The surface covered by this antibody Fv was a largely helical patch on a tetratricopeptide repeat protein from Erysipelothrix aquatica. Isoleucines, leucines and a tryptophan gave it a greasy character, interrupted by polar and charged side chains and bordered by proline-containing loops.

Target sequence: MNHFETEISQTRQLLESRAYNQAHHFVSQLIVQNPYAAIPQNLLAVVLDAMGDSELALIHFRIAWILEPQSRVVNYNLSLLDSHFRTKKYALTPADCAVEHTLSSVRLEKHGNVSIIVPIHRSPSLFNR

Starting design: VH: QVQLVQSGGGVVQPRRSLRLSCAASGFTFSKYFMHWVRQAPGKGLEWVAVILPNSDYKYYADSVKGRFTVSRDNSKNTLYLQMNSLRAEDTSVYYCARGSIKVEYGGLLSFYLDTWGQGTLVTVSS VL: QPVLTQPPSASGSPGQRVTISCSGSSSNIEYGFVNWYQQLPGTAPKLLIYSNNNRPSGVPDRFSGSKSGTSASLAISGLQSEDEAVYYCAAADFSGPLRLVFGGGTKLTVL

A model of the two together, with the target as the first chain:
Amino acid sequence: MNHFETEISQTRQLLESRAYNQAHHFVSQLIVQNPYAAIPQNLLAVVLDAMGDSELALIHFRIAWILEPQSRVVNYNLSLLDSHFRTKKYALTPADCAVEHTLSSVRLEKHGNVSIIVPIHRSPSLFNR
Amino acid sequence: QVQLVQSGGGVVQPRRSLRLSCAASGFTFSKYFMHWVRQAPGKGLEWVAVILPNSDYKYYADSVKGRFTVSRDNSKNTLYLQMNSLRAEDTSVYYCARGSIKVEYGGLLSFYLDTWGQGTLVTVSS
Amino acid sequence: QPVLTQPPSASGSPGQRVTISCSGSSSNIEYGFVNWYQQLPGTAPKLLIYSNNNRPSGVPDRFSGSKSGTSASLAISGLQSEDEAVYYCAAADFSGPLRLVFGGGTKLTVL
């Protein structure tokens, strides 16, 4: 299974240097080469949000979720979109999902054949069905 | 030659169950999205369900959620629709269809139905 | 109610050009791309146009598609009697879990 480790690292580096157009181009090519893979779609969503296009970013997070509904990274990122957190730092890897030691516990809720992550201190129904 | 051949329709009473089958040939079945679409007599097309190449992932129209189950058997190249708690409004011709994806510029995906089965009539009447 | 809006009917004479409109929203036509299906009387639907403007093999080039924003159009030039059919627009909708949405269909009559 391709985990895209090199590509994630490259995307993170481009984002950290604020090279958003280069990040967008790089990830767009990755999607063309891997049309059924969720990770490239998640990467593009993060890049688009950094560029200020949060509406299009949501579409790409949802495409990633459609391709891999049980992706821990994608479900984490979607939970941030539905949250009232002021600072959103989207995950690129599973390790990013566990960065904050002060985060509340979460639980999974099942909606048909899809599970969503629900923070314990929040309303459970944060995603569209 | 890509082919989808359907079976399993018929007349059933309300609240009963029926299973539809769609046998695929001429392509690598396990690599494709597979869909069900229905058409009530004299009416338009209504999308019903999809099952992804990984058969753990499924999506349903709200009108059938909780009553219908889509499944696939990749070893038999066959798609199924289990229809429970049937209602008069479920009366339709049911089509299976092979789903394809095209990647568009900007990473968006186009989902389309490139091959259709011949259709199977299901009549729910008391 | 169909999610996508199409006129219920259209007509033209042989040799003419006819267009069929399809109206949706940002969550489907704009981000979900438009496909068109032809249903001849008594038959299963057939893919006519995919991804706004692409023709599958075997579809004549007198069929063409276009999209602008949340609206799409199917054009049929050089209209022929065998084009008499119902035409459906369709798209994926990204407002929630994956679903495909159809227009109500346009019955084309060739005069």

All structures and binding effects described here were computed, and none was measured. Residues are numbered sequentially along each chain, without an antibody numbering scheme.

At the start, the heavy-chain CDR3 loop hydrogen-bonded through its backbone to target Gln41 and His60, while the light-chain CDR3 lay against target Arg62, Ile63, Trp65 and Ile66. A script made each variant from the best design so far, the incumbent.

## Variant 1: Both CDR3 loops

Heavy-chain glycine 106 to valine and leucine 109 to glutamine, with light-chain phenylalanine 94 to threonine and proline 97 to valine, made predicted affinity fall sharply. No reliable binding arrangement emerged. Heavy-chain Leu109 and light-chain Phe94 had both covered target Ile63, so polar replacements may have suited that spot poorly, though no single change could be blamed.

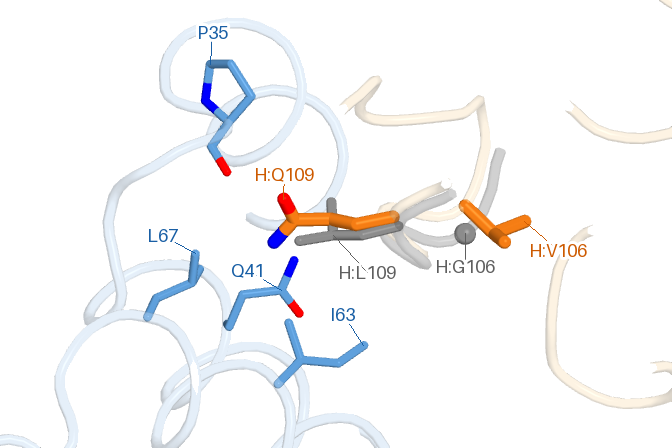
Heavy-chain leucine 109 to glutamine and glycine 106 to valine are overlaid on the earlier pose, with old side chains gray, new ones orange, and target Pro35, Gln41, Ile63 and Leu67 blue. Dashes in these pictures mark polar contacts in a single prediction; the description keeps to bonds found in a majority of the models.

## Variant 2: Arginines and a proline

Heavy-chain lysine 58 to arginine and leucine 109 to arginine, plus light-chain tyrosine 31 to arginine and glycine 96 to proline, were predicted to be severely damaging. The antibody could not be placed with confidence. Heavy-chain Leu109 had rested on target Ile63 and Leu67, and light-chain Tyr31 on target Leu56 and Ile59. Bringing charges to these nonpolar surfaces plausibly contributed.

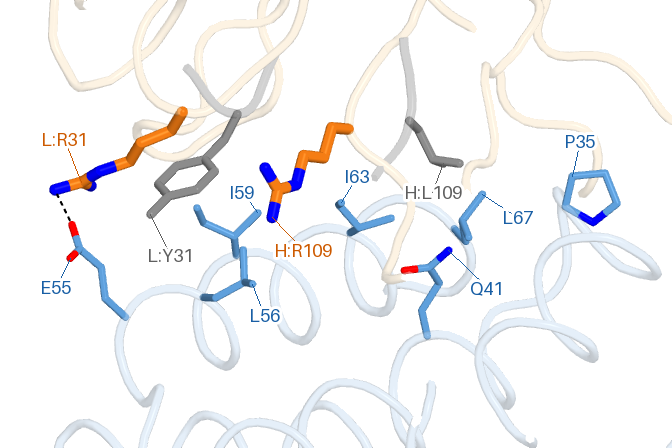
Light-chain tyrosine 31 to arginine and heavy-chain leucine 109 to arginine appear with target Leu56, Ile59, Ile63 and Leu67.

## Variant 3: Heavy-chain 108

With heavy-chain leucine 108 to glycine, the design underperformed in silico. Packing against target His60 nearly vanished, and heavy-chain Gly106 lost its backbone hydrogen bond to the same histidine. The leucine probably both covered the ring and steadied the loop.

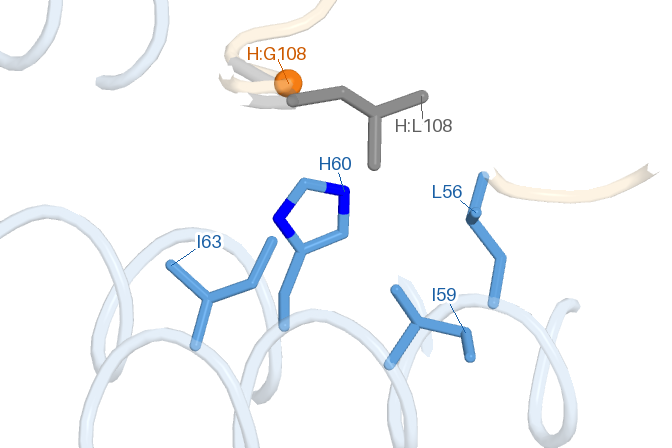
Heavy-chain leucine 108 to glycine is shown beside target Ile59 and His60.

## Variant 4: Serine and arginine

The modelled interface deteriorated badly after heavy-chain leucine 52 to serine and light-chain phenylalanine 94 to arginine, leaving no dependable pose. The leucine had only grazed the target, whereas the phenylalanine had leaned on target Ile63 and Ile66. Trading that ring for a charge seemed the likelier cause, but was not tested alone.

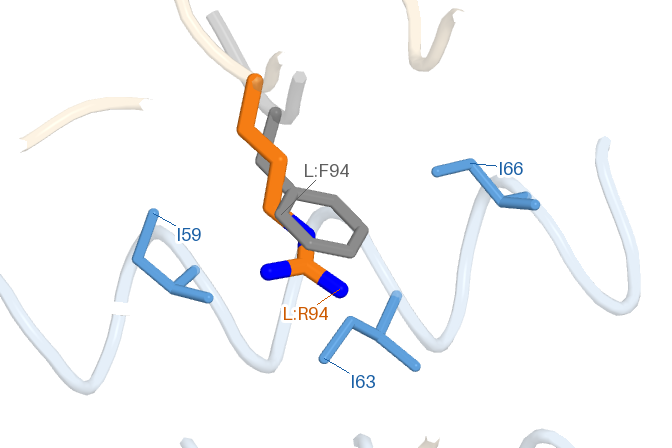
Light-chain phenylalanine 94 to arginine is overlaid on the earlier pose near target Ile59, Ile63 and Ile66.

## Variant 5: Heavy-chain 58

Heavy-chain lysine 58 to threonine was predicted to be harmless but no better, and was not kept. A glancing contact with target Asn113 disappeared, as did the backbone hydrogen bond from light-chain Ser95 to target Arg62. Neither appeared essential.

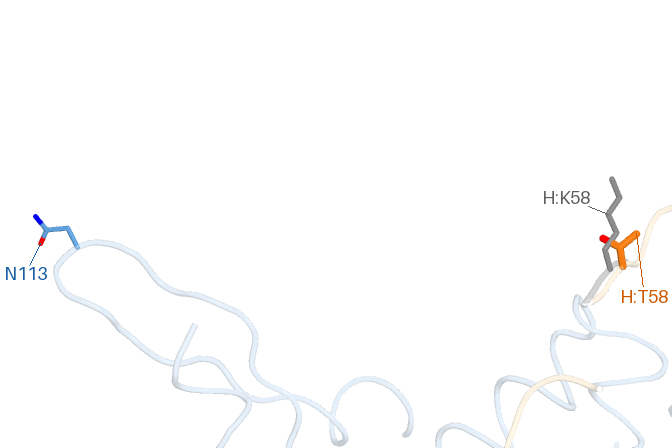
Heavy-chain lysine 58 to threonine is shown with target Asn113.

## Variant 6: Heavy-chain 107

Heavy-chain glycine 107 to lysine sent predicted affinity steeply down. The backbone hydrogen bond to target Gln41 was lost, and the lysine merely brushed target Ile59, His60 and Ile63. The antibody shifted, bringing heavy-chain Tyr105 to target His24 and Leu48 while surrendering packing on target Leu56, His60 and Ile63. The original arrangement may have had no room for a side chain here.

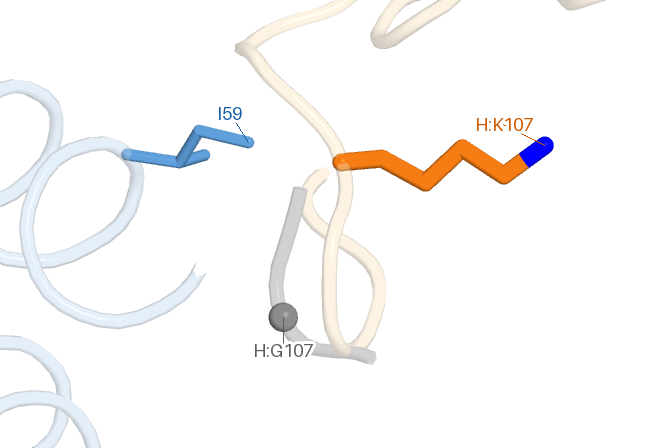
Heavy-chain glycine 107 to lysine appears near target Ile59, with the old binder overlaid on the new pose.

## Variant 7: Across three loops

Heavy-chain phenylalanine 33 to isoleucine and tyrosine 57 to proline, together with light-chain glycine 96 to lysine and leucine 98 to aspartate, were predicted to be harmful. In a shifted pose, the isoleucine still met target Tyr36, but the proline retained only Pro69 from the tyrosine's hold on target Glu68, Pro69 and Gln70. Neither light-chain replacement made lasting contact, so the leucine's packing on target Ile66 was gone. Reduced coverage was a plausible shared cause.

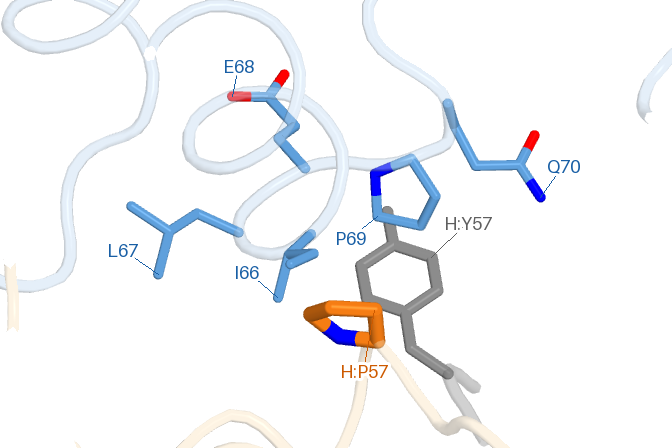
Heavy-chain tyrosine 57 to proline is shown against target Glu68, Pro69 and Gln70.

## Variant 8: Heavy-chain 59

Heavy-chain tyrosine 59 to phenylalanine raised predicted affinity, and this variant became the incumbent. The tyrosine had hydrogen-bonded to the backbone of target Ile66 and touched Ile66 and Pro69. Without its hydroxyl, the ring settled on target Trp65 and the antibody moved. Heavy-chain Phe33 and Phe111 gained target Ile66, while light-chain Phe94 left it and light-chain Pro97 left target Trp65. The rearranged packing apparently outweighed the lost bond.

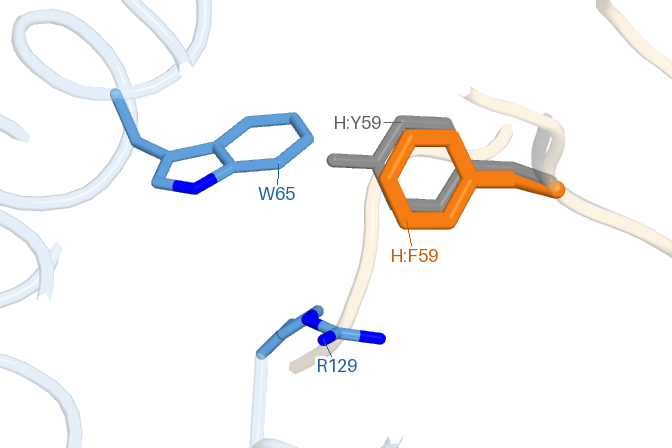
Heavy-chain tyrosine 59 to phenylalanine appears with target Trp65 and Arg129, the old binder overlaid on the new pose.

## Variant 9: Light-chain 94 and 96

With light-chain phenylalanine 94 to tryptophan and glycine 96 to serine, the modelled interface improved, and both were carried forward. The tryptophan preserved packing on target Ile59 and Ile63 and a backbone hydrogen bond to Arg62, while adding packing on Arg62 and Ile66. The serine lost the glycine's backbone bond to target Arg62. The broader ring offered a possible explanation, although its effect was not isolated.

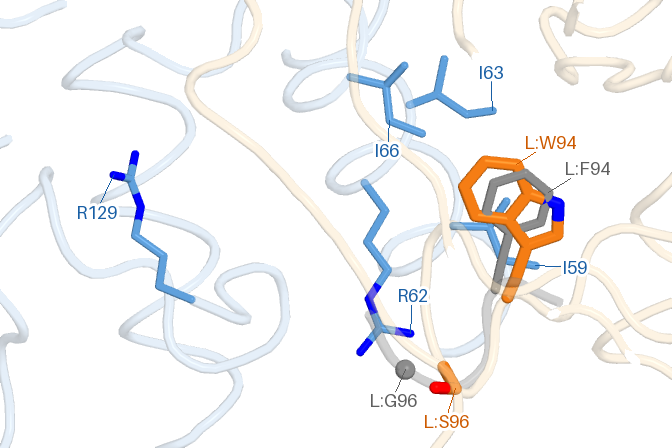
Light-chain phenylalanine 94 to tryptophan and glycine 96 to serine are shown with target Ile59, Arg62, Ile63 and Ile66.

## Variant 10: Heavy-chain 59 revisited

Heavy-chain phenylalanine 59 to tyrosine left predicted affinity about level, so the incumbent stayed. The ring remained on target Trp65 but lost target Phe127, and light-chain Ser26 lost a hydrogen bond to target Glu55. With the ring seated on Trp65, the hydroxyl seemed to matter little.

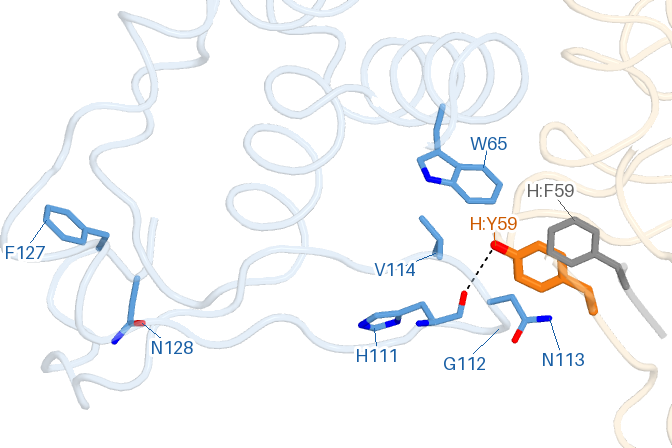
Heavy-chain phenylalanine 59 to tyrosine appears near target Trp65 and Phe127.

## Variant 11: A ring at heavy-chain 108

Heavy-chain leucine 108 to phenylalanine was predicted to be tolerated, without displacing the incumbent. The ring kept target His60 and reached Leu56 and Ile59, while the bond between light-chain Ser26 and target Glu55 dropped out. Wider contact brought no clear computed gain, suggesting that leucine already supplied enough bulk.

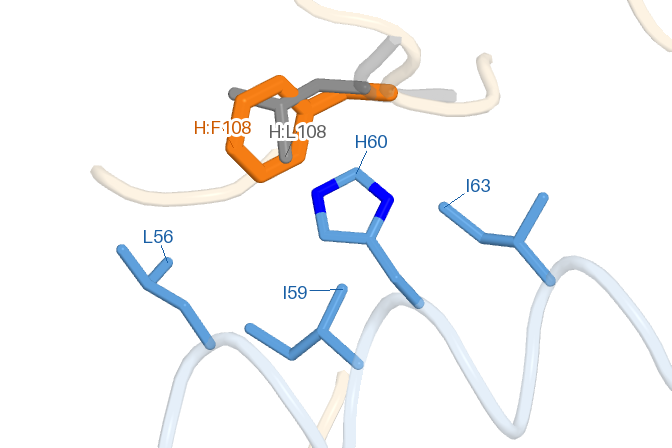
Heavy-chain leucine 108 to phenylalanine is shown with target Leu56, Ile59 and His60.

## Variant 12: A ring at heavy-chain 107

Changing heavy-chain glycine 107 to histidine made the design underperform drastically in silico. The glycine backbone had bonded to target Gln41, but now no trustworthy pose was found. Together with the lysine result, this suggested a need for glycine's small size or unusual backbone freedom.

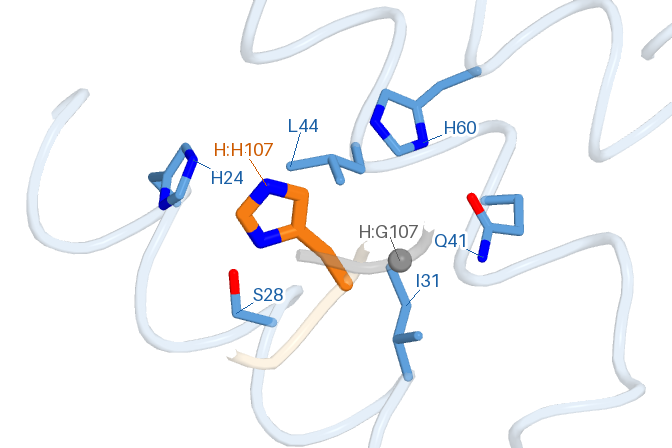
Heavy-chain glycine 107 to histidine appears among target Ile31, Gln41, Leu44 and His60.

## Variant 13: Light-chain 26

Light-chain serine 26 to histidine was predicted to be neutral and was not adopted. The serine's hydrogen bond to target Glu55 gave way to no stable contact. Such bonds can be worth little when water is available as an alternative partner.

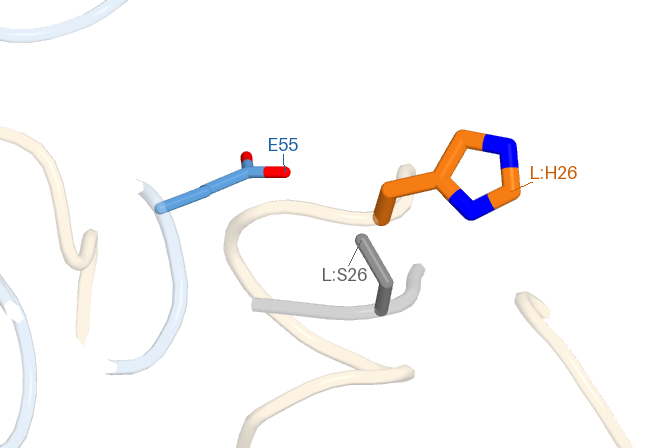
Light-chain serine 26 to histidine is shown with target Glu55.

## Variant 14: CDR2 loops and heavy-chain CDR3

Heavy-chain phenylalanine 59 to tyrosine, valine 103 to isoleucine and phenylalanine 111 to leucine, with light-chain asparagine 54 to lysine, were predicted to be advantageous. All entered the new incumbent.

The tyrosine held target Trp65 but not Phe127, and the isoleucine covered target Pro35 and Tyr36 as valine had. The leucine gave up target Ile66, as did heavy-chain Leu109, while light-chain position 54 made no persistent contact before or after. Light-chain Ser95 gained a backbone hydrogen bond to target Arg62. These mixed changes did not clearly explain the improvement.

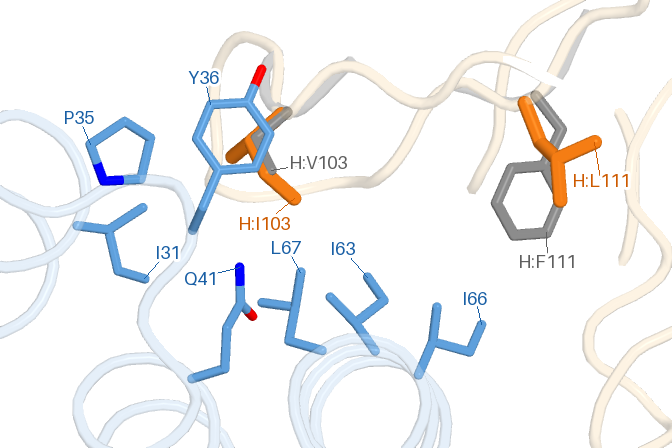
Heavy-chain valine 103 to isoleucine and phenylalanine 111 to leucine appear with target Pro35, Tyr36 and Ile66.

## Variant 15: CDR1 and CDR3 on both chains

After heavy-chain phenylalanine 33 to valine and leucine 108 to valine, plus light-chain serine 27 to asparagine and leucine 98 to tyrosine, predicted affinity plunged. No convincing complex was modelled. The original heavy-chain residues had covered target Ile66 and His60 respectively, whereas the light-chain pair had only skimmed the target. The valines may have been too short, or the tyrosine too bulky.

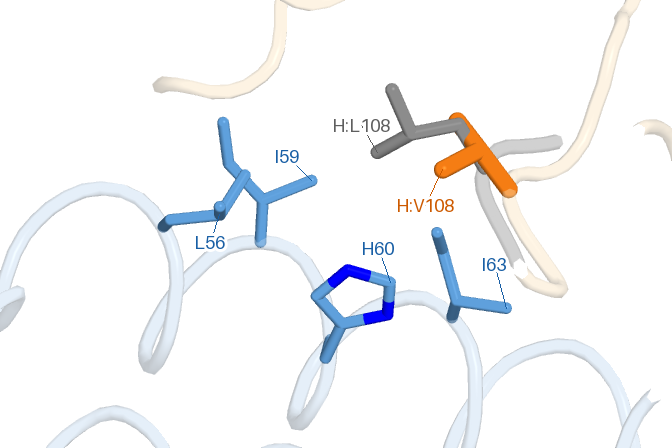
Heavy-chain leucine 108 to valine is overlaid on the earlier pose beside target Ile59 and His60.

## Variant 16: Light-chain 94 and 96 revisited

Light-chain tryptophan 94 to phenylalanine and serine 96 to glycine performed about as well as the incumbent in silico and were not retained. Packing on target Arg62 and Ile66 was lost, but both positions hydrogen-bonded to Arg62 through their backbones before and after. The earlier advantage of tryptophan with serine apparently depended on the surrounding design.

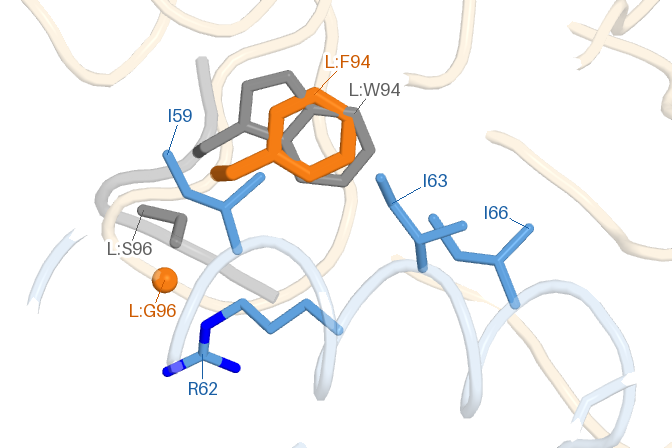
Light-chain tryptophan 94 to phenylalanine and serine 96 to glycine are shown with target Ile59, Arg62, Ile63 and Ile66.

## What the predictions favored

Variant 14 was the best overall, far outperforming the start in silico with a confidently modelled interface. It carried heavy-chain Ile103 and Leu111 and light-chain Lys54, Trp94 and Ser96, while heavy-chain position 59 had returned to tyrosine.

Final design: VH: QVQLVQSGGGVVQPRRSLRLSCAASGFTFSKYFMHWVRQAPGKGLEWVAVILPNSDYKYYADSVKGRFTVSRDNSKNTLYLQMNSLRAEDTSVYYCARGSIKIEYGGLLSLYLDTWGQGTLVTVSS VL: QPVLTQPPSASGSPGQRVTISCSGSSSNIEYGFVNWYQQLPGTAPKLLIYSNNKRPSGVPDRFSGSKSGTSASLAISGLQSEDEAVYYCAAADWSSPLRLVFGGGTKLTVL

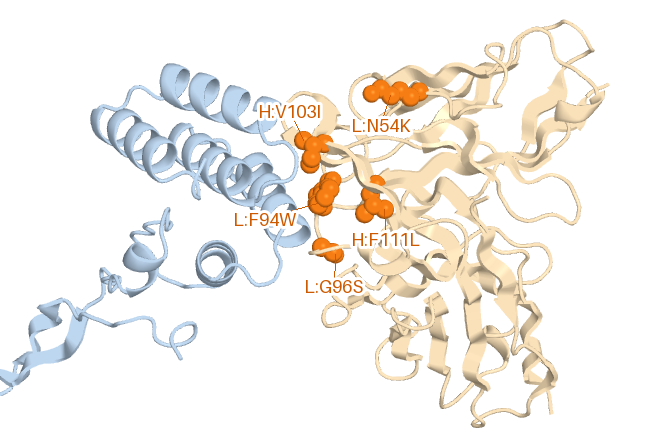
The final complex shows the target in pale blue and the binder in pale orange, with side chains that differ from the start as orange spheres.

The predictions favored aromatic cover for the target's nonpolar surface. That meant tryptophan or phenylalanine at light-chain 94 over target Ile59 and Ile63, and phenylalanine or tyrosine at heavy-chain 59 against target Trp65. The best design also kept heavy-chain Phe33 on target Ile66, heavy-chain Tyr57 on target Trp65, Pro69 and Gln70, and light-chain Tyr31 on target Glu55, Leu56 and Ile59, although none of these was varied alone.

In heavy-chain CDR3, the models favored valine or isoleucine at 103 for target Pro35 and Tyr36, glycine at 107 for target Gln41, leucine or phenylalanine at 108 for target His60, and leucine at 109 for target Ile63. The light-chain CDR3 backbone supplied hydrogen bonds to target Arg62, while the bond to target Glu55 appeared dispensable.

The clearest predicted liabilities were a large side chain at heavy-chain 107 and the absence of one at 108. Combined replacements also argued, less directly, against polar or charged residues at heavy-chain 109 and light-chain 94, where the binder met the target's isoleucines.